Interviewer: One arginine stands out at this site, the only positive charge among methionines, small side chains and a few acids. It belongs to our target, a bacterial DUF433 domain-containing protein: MQFARITTNPQKMGGVPCIRSLRIPVTTVFGMFADGMRDQEILQALPDLEAEDIQEVLQYVATTLRVNSEAQGLKEVVQQTVKETMNNVLKKEKITFLNL

The binder is an antibody Fv, numbered sequentially along each chain, and it starts as: VH: EVQLVQSGAEVKKPGDSLKISCKGSGYTFTKYHIGWVRQKPGKGLEWMGIIFPGTSHIRYSPSSLGQVSISVDKSISTAYLQWSSLKASDTAMYYCARLPQPGGSPKNPENQEYWGQGTLVTVSS VL: QSVLTQPPSVSAAPGQKVTISCSGSNSNIGGGDVSWYQQLPETAPKLLIYEDDERLSGIPDRFSGSKSGTSATLGITGLQTGDEADYYCGTFEHFNLSTVFGTGTKVTVL

Here is the predicted structure of the unmutated complex.
Amino acid sequence: MQFARITTNPQKMGGVPCIRSLRIPVTTVFGMFADGMRDQEILQALPDLEAEDIQEVLQYVATTLRVNSEAQGLKEVVQQTVKETMNNVLKKEKITFLNL
Amino acid sequence: EVQLVQSGAEVKKPGDSLKISCKGSGYTFTKYHIGWVRQKPGKGLEWMGIIFPGTSHIRYSPSSLGQVSISVDKSISTAYLQWSSLKASDTAMYYCARLPQPGGSPKNPENQEYWGQGTLVTVSS
Amino acid sequence: QSVLTQPPSVSAAPGQKVTISCSGSNSNIGGGDVSWYQQLPETAPKLLIYEDDERLSGIPDRFSGSKSGTSATLGITGLQTGDEADYYCGTFEHFNLSTVFGTGTKVTVL
Repeated sequence: MQFARITTNPQKMGGVPCIRSLRIPVTTVFGMFADGMRDQEILQALPDLEAEDIQEVLQYVATTLRVNSEAQGLKEVVQQTVKETMNNVLKKEKITFLNL
Repeated sequence: EVQLVQSGAEVKKPGDSLKISCKGSGYTFTKYHIGWVRQKPGKGLEWMGIIFPGTSHIRYSPSSLGQVSISVDKSISTAYLQWSSLKASDTAMYYCARLPQPGGSPKNPENQEYWGQGTLVTVSS
Repeated sequence: QSVLTQPPSVSAAPGQKVTISCSGSNSNIGGGDVSWYQQLPETAPKLLIYEDDERLSGIPDRFSGSKSGTSATLGITGLQTGDEADYYCGTFEHFNLSTVFGTGTKVTVL
């Protein structure tokens, strides 16, 4: 198990990756970074998080991008996910939520 | 008890400025996001944006970005929605809402969603 | 886009059942929690259902919610005249820190 703080449950929020047992998707934290929030500000907004959770989110996203760049059969799906995420960051107002 | 009390109804002309308020009480103002929702006459609910008073971080909807400003004054536990130049299309009921903390459950009384009573803004010439 | 589709109206006689559909996408309903709101005339919206199917305290069990894929449904059984209102689905899009609302459904008791 590479990410002890990241969980998936098909019966919760369509199985999107969440932080520990919290109903906080990885994309929530990543979206706050995209808004320019710092770790300390994210912890204020989401007080149930720990600093280690935030670090693991970044590692999870980075690893997911690397694995998909290397994997042949699934790279289209995840590259599309990354593209939509980056489009939201660049536009700030684009509302696209990816179902994983 | 948690309450959100909004400022009174406004009648304005196109081009006027306006600042409406939403005062929170009965909870720690800086711990919960405040969202703004508008409802144009005869239309549905439309999300405008969100602010976290603890950091003043704001996210606007696409239709609100550049059209309106969201702010807070933490010293008086008050959120604001502000226009520099109103348009007739800004005629609407405006609600503020205190949102649950992300990932929390509204079943927890501390984390329930609360709505203000609304502020009717009428913009006509 | 950025809006959830609901039927404009539904109606039934007192005591009957109505259902209200809410159609979205993988980016909202499919990957998030669905809420349902009741808005009586001249009042602020009132939360009924959260986390797809959980009733808020004090909400009668004749109100029920469900979700399948990118669609959600509100059911109202034992329809009463006091249930005449507009009903909205909504989902919080966590990446964008924003709520997407449905188009609204007027419930009429015949």

How does it sit?

Designer: Light-chain Asp33 and Glu51 form salt bridges with that arginine, target Arg23. Heavy-chain CDR-H2 lies along the target's helical residues from Asp35 to Ala45, and CDR-H3 reaches the loop at Leu46. Every structure and binding effect here is a computed judgment of the interface, not a measurement.

Interviewer: What does heavy-chain H57F do in CDR-H2?

Designer: It comes out behind in the prediction. Histidine rests against target Met37, while the phenylalanine variant cannot be placed reliably. The ring's polar nitrogens may matter beside target Asp35.

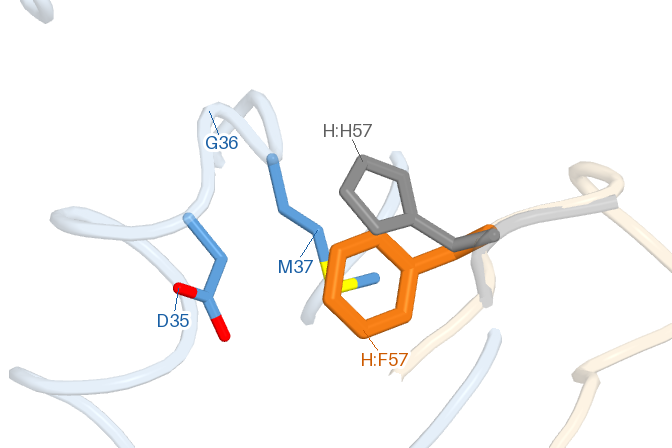
Heavy-chain H57F by target Asp35, Gly36 and Met37, with the old side chain gray, the new one orange and target residues blue. Only one of the repeated predictions is pictured each time, with dashes for its possible hydrogen bonds; the discussion ignores those that don't recur across predictions.

Interviewer: And heavy-chain G104R, in CDR-H3?

Designer: A predicted gain. Glycine has no lasting contact, whereas arginine forms a salt bridge with target Asp48. That charge pair seems to outweigh losing the contacts of heavy-chain Gln101 with target Pro47 and light-chain His94 with target Met13. This becomes the working design.

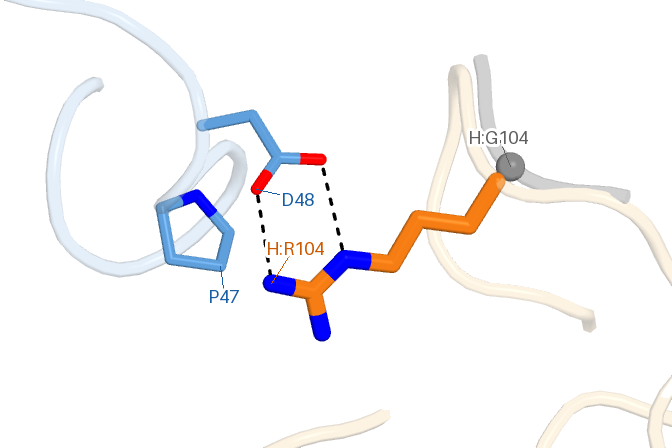
Heavy-chain G104R with target Pro47 and Asp48.

Interviewer: How about light-chain G30D/G32N, in CDR-L1?

Designer: The pair brings a predicted loss. Aspartate only grazes target Met13 and Gly14, as glycine does, and asparagine gives up a faint touch on Met13. The two contacts just lost return, so contacts hardly explain it. Perhaps the loop needs glycine's flexibility.

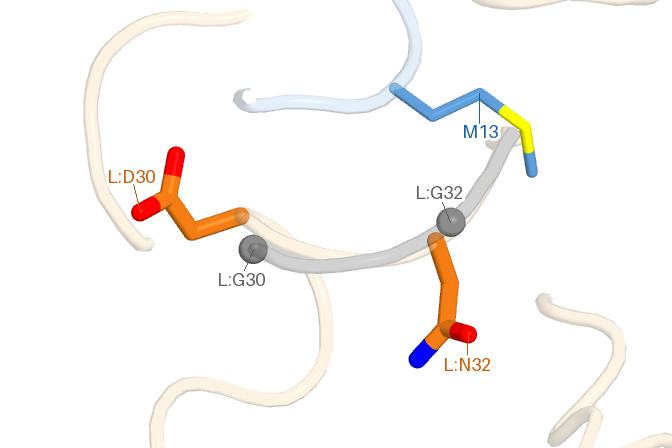
Light-chain G30D/G32N near target Met13.

Interviewer: What happens with heavy-chain R59L, in CDR-H2?

Designer: It falls far behind in the prediction. Arginine's salt bridge to target Asp35 goes, and no dependable binding arrangement emerges. Leucine apparently offers nothing adequate in exchange.

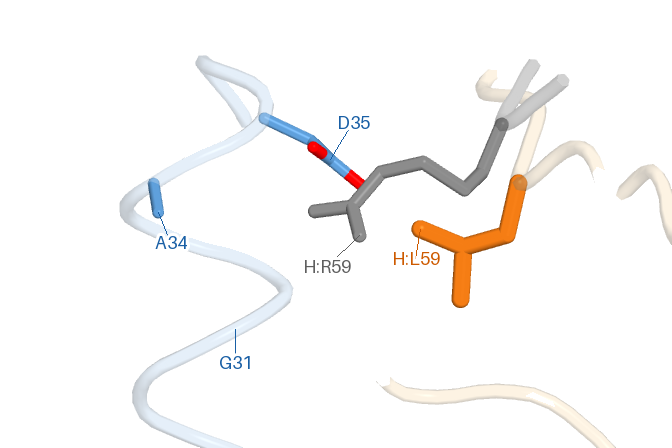
Heavy-chain R59L beside target Gly31, Ala34 and Asp35.

Interviewer: And heavy-chain T55I, in the same loop?

Designer: The prediction is about level. Isoleucine keeps threonine's contact with target Glu41 and adds Met37, while heavy-chain His57 gains a hydrogen bond to target Asp35. The extra contacts bring no clear benefit, so threonine stays.

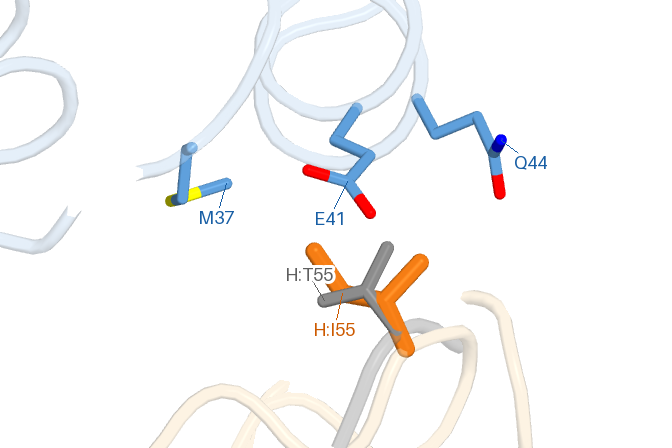
Heavy-chain T55I with target Met37, Glu41 and Gln44.

Interviewer: What about heavy-chain P102G/light-chain D33S?

Designer: A large predicted loss. Proline lies against target Leu46, and aspartate touches target Met13 and pairs with Arg23. With both replaced, the complex has no trustworthy placement. Either the missing nonpolar contact or the missing charge could be responsible.

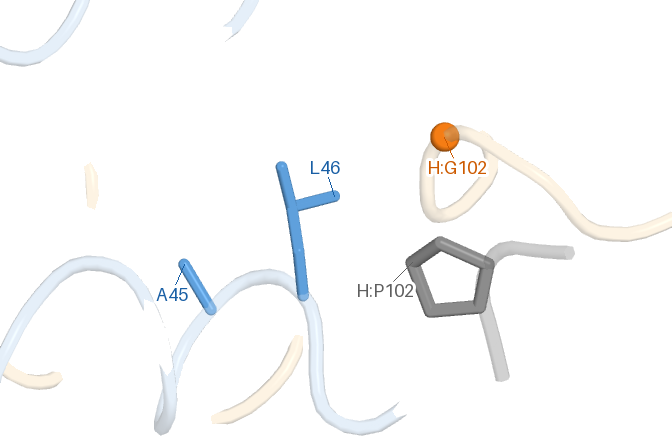
Heavy-chain P102G near target Ala45 and Leu46.

Interviewer: Does light-chain G31N change things?

Designer: Predicted binding is essentially unchanged. Glycine skims target Met13 and Val16, while asparagine settles against Val16, and heavy-chain Gln101 regains target Pro47. The swap is not kept.

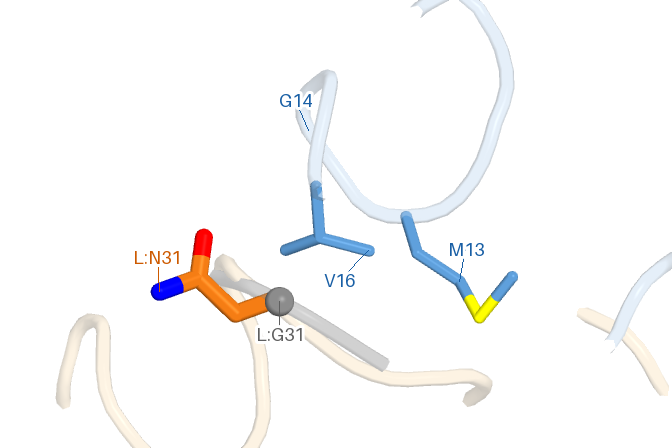
Light-chain G31N with target Met13, Gly14 and Val16.

Interviewer: How does heavy-chain H33W/P102I fare?

Designer: It comes out ahead in the prediction. In CDR-H1, histidine only brushes target Met32 and Ala45, whereas tryptophan sits firmly on Ala45. Isoleucine takes over proline's contact with target Leu46. Heavy-chain Thr55 also picks up target Gln44, and heavy-chain His57 hydrogen-bonds to target Asp35. Larger hydrophobic side chains plausibly fill this nonpolar patch better, though neither swap can take the credit alone. Both enter the working design.

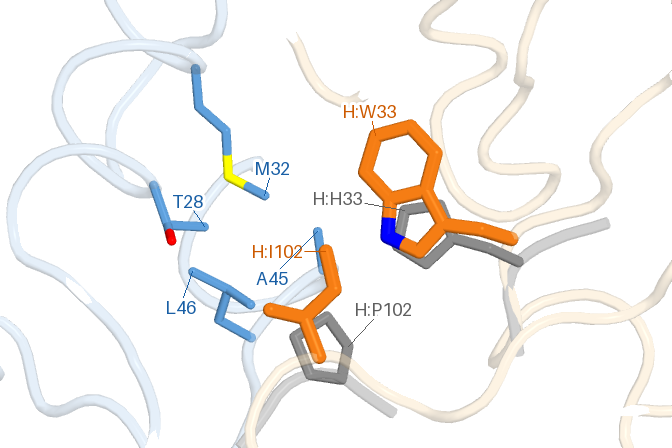
Heavy-chain H33W/P102I with target Thr28, Met32, Ala45 and Leu46.

Interviewer: And heavy-chain I102A/light-chain F95D?

Designer: The predicted loss is large. Alanine keeps only a faint touch on target Ile24 and Leu46. In CDR-L3, phenylalanine covers target Thr27, Phe30 and Gly31, but aspartate holds none of them. The binder shifts, light-chain His94 trades its hydrogen bond from target Thr28 to Thr27, and heavy-chain Thr55 leaves target Gln44. Stripping two hydrophobic contacts at once probably loosens the fit.

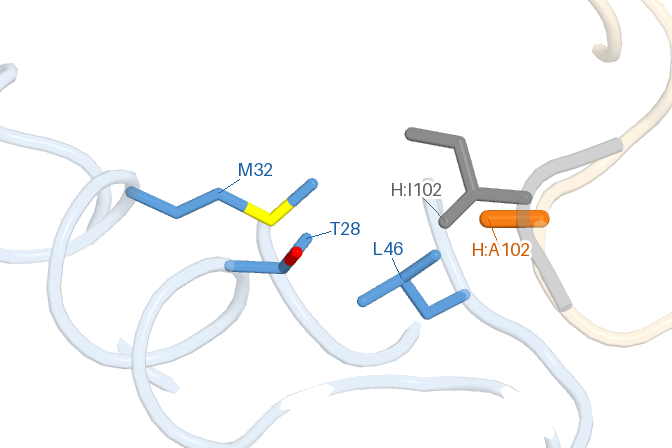
Heavy-chain I102A with target Thr28, Met32 and Leu46.

Interviewer: What of heavy-chain G54F/light-chain D33G?

Designer: That variant lands far behind in the prediction. Phenylalanine firms up a marginal contact with target Gln44, but removing aspartate gives up target Met13 and a salt bridge to Arg23. The binder moves, light-chain Glu51 loses its close fit against that arginine, and heavy-chain Thr55 loses target Gln44. Both variants lacking light-chain Asp33 fare badly, which suggests it matters, although each carries another swap.

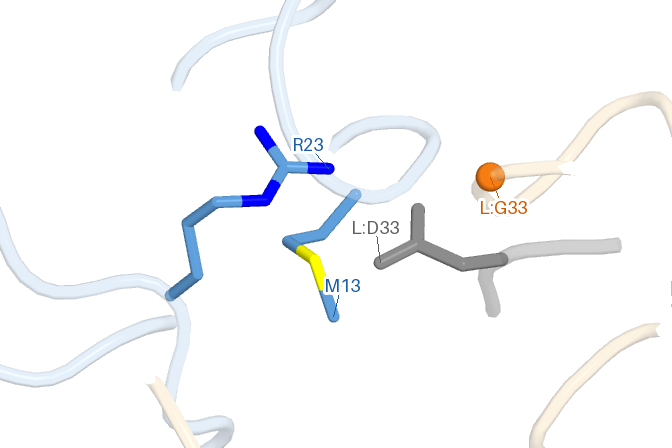
Light-chain D33G with target Met13 and Arg23.

Interviewer: How do the tyrosines of heavy-chain W33Y/R59Y do?

Designer: They give a predicted loss. Tyr33 still meets target Ala45, Tyr59 leans on target Asp35 without arginine's salt bridge, and heavy-chain Thr55 loses target Gln44. The smaller ring at 33 or the change at 59 could be the cause.

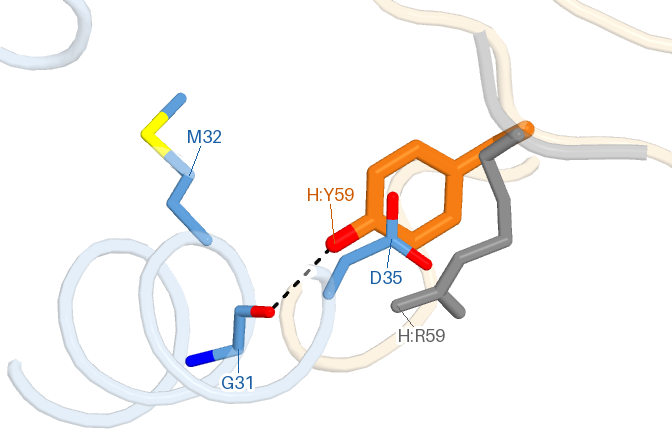
Heavy-chain R59Y beside target Gly31, Met32 and Asp35.

Interviewer: What does light-chain G31N do on this working design?

Designer: Again it is a draw in the prediction. Asparagine turns glycine's light touch on target Val16 into a firmer one, and heavy-chain Trp33 adds target Met32. Glycine stays.

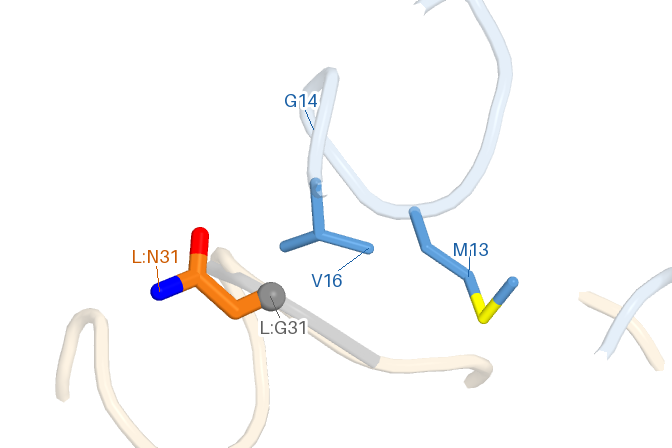
Light-chain G31N near target Met13, Gly14 and Val16.

Interviewer: And heavy-chain G103A/light-chain F95W?

Designer: This pair comes out behind in the prediction. Alanine sits closer to target Arg23 and Ile24 than glycine does, but tryptophan loses target Phe30 and only skims Thr27 and Gly31. The larger ring may not seat on that helix, though alanine could also strain CDR-H3.

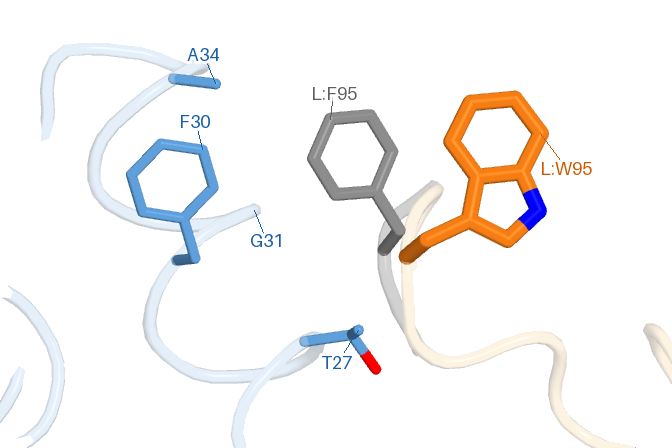
Light-chain F95W with target Thr27, Phe30, Gly31 and Ala34.

Interviewer: What about heavy-chain W33V alone?

Designer: It is a predicted loss. Tryptophan reaches target Ala45, while valine makes no lasting contact, and heavy-chain Phe52 exchanges target Gln44 for Met32. Being hydrophobic seems insufficient here without reach.

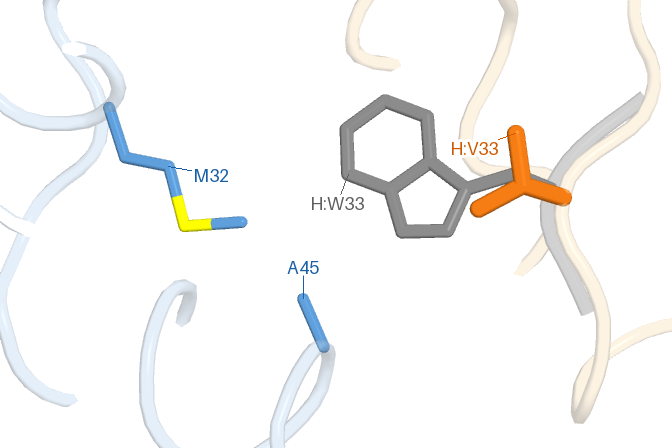
Heavy-chain W33V with target Met32 and Ala45.

Interviewer: What comes of combining heavy-chain T55I/light-chain G31N?

Designer: Neither a gain nor a loss is predicted. Isoleucine keeps target Glu41 but drops threonine's contact with Gln44. Asparagine again rests on target Val16, and heavy-chain Trp33 adds target Met32. Both positions appear tolerant of these swaps, and neither swap is adopted.

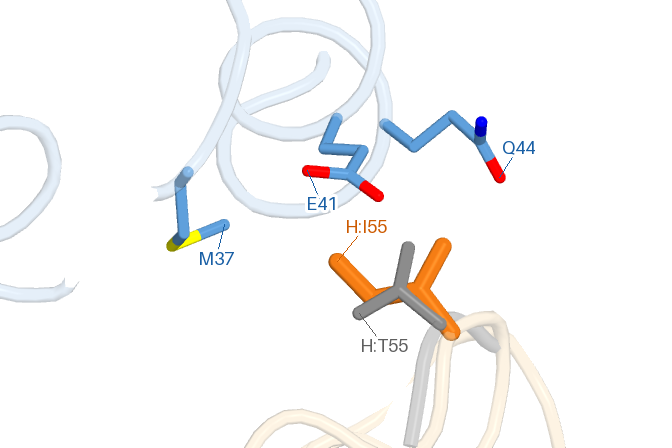
Heavy-chain T55I near target Met37, Glu41 and Gln44.

Interviewer: And heavy-chain R59F?

Designer: Phenylalanine comes out ahead in the prediction. It gives up the salt bridge but lies across target Met32, Asp35 and Met37. A flat ring that reaches both methionines may repay the lost charge pair. Leucine lacks that shape, and tyrosine meets only Asp35, though those variants also differ at heavy-chain position 33. Phe59 joins the working design.

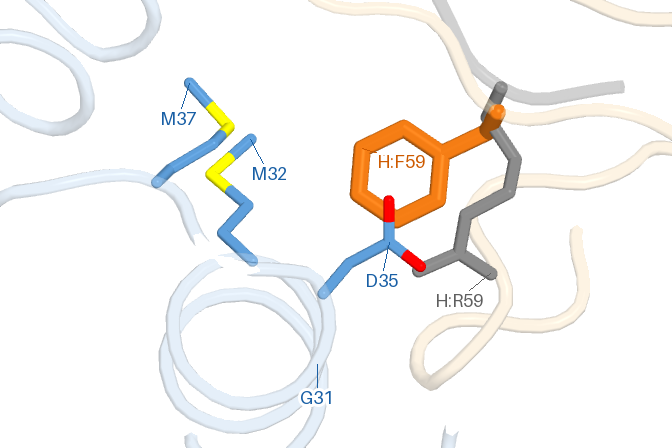
Heavy-chain R59F with target Gly31, Met32, Asp35 and Met37.

Interviewer: What does heavy-chain I102S do?

Designer: It produces a large predicted loss. Isoleucine presses against target Leu46, whereas serine merely brushes Arg23, Ile24 and Leu46. This swap isolates the position, and the poor showing of the glycine and alanine variants also fits a need for nonpolar bulk.

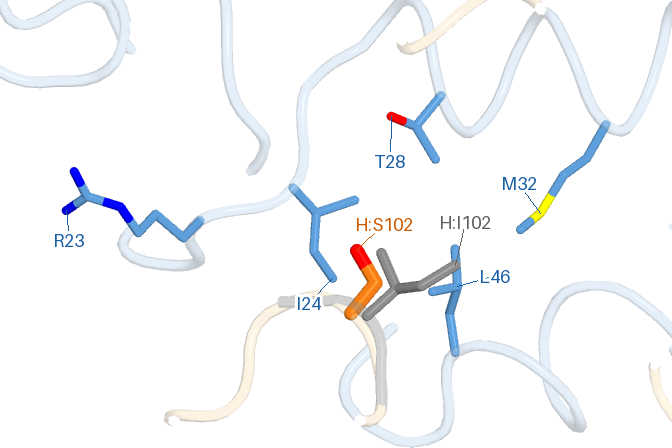
Heavy-chain I102S with target Arg23, Ile24, Thr28, Met32 and Leu46.

Interviewer: Which design is best overall?

Designer: The one carrying heavy-chain H33W/R59F/P102I/G104R, with the light chain unchanged. It comes out far ahead of the start in the prediction, with a confidently modelled interface: VH: EVQLVQSGAEVKKPGDSLKISCKGSGYTFTKYWIGWVRQKPGKGLEWMGIIFPGTSHIFYSPSSLGQVSISVDKSISTAYLQWSSLKASDTAMYYCARLPQIGRSPKNPENQEYWGQGTLVTVSS VL: QSVLTQPPSVSAAPGQKVTISCSGSNSNIGGGDVSWYQQLPETAPKLLIYEDDERLSGIPDRFSGSKSGTSATLGITGLQTGDEADYYCGTFEHFNLSTVFGTGTKVTVL

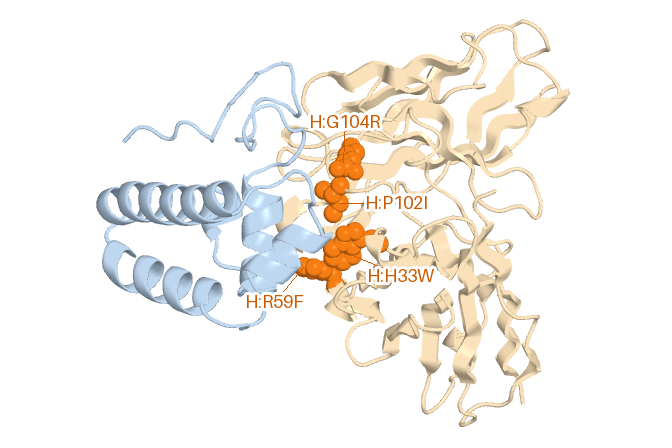
The final complex, with the target pale blue, the binder pale orange and side chains that differ from the start as orange spheres.

Interviewer: So what does this target want from a binder?

Designer: The predictions favor hydrophobic bulk supported by well-placed charges. On the heavy chain, that means a large ring at 33 for target Ala45, phenylalanine at 59 across target Met32 and Met37, and isoleucine at 102 against target Leu46. Heavy-chain Arg104 pairs with target Asp48, and heavy-chain His57 hydrogen-bonds to target Asp35.

On the light chain, they favor keeping Asp33 and Phe95, which meet target Arg23 and Phe30 respectively, though that evidence comes from paired swaps. Light-chain Glu51 and His94 hold target Arg23 and Thr28 but are never varied.

They disfavor small side chains at heavy-chain 33 and 102, leucine at heavy-chain 59 and phenylalanine at heavy-chain 57. Added contacts at heavy-chain 55 and light-chain 31 bring no clear predicted gain.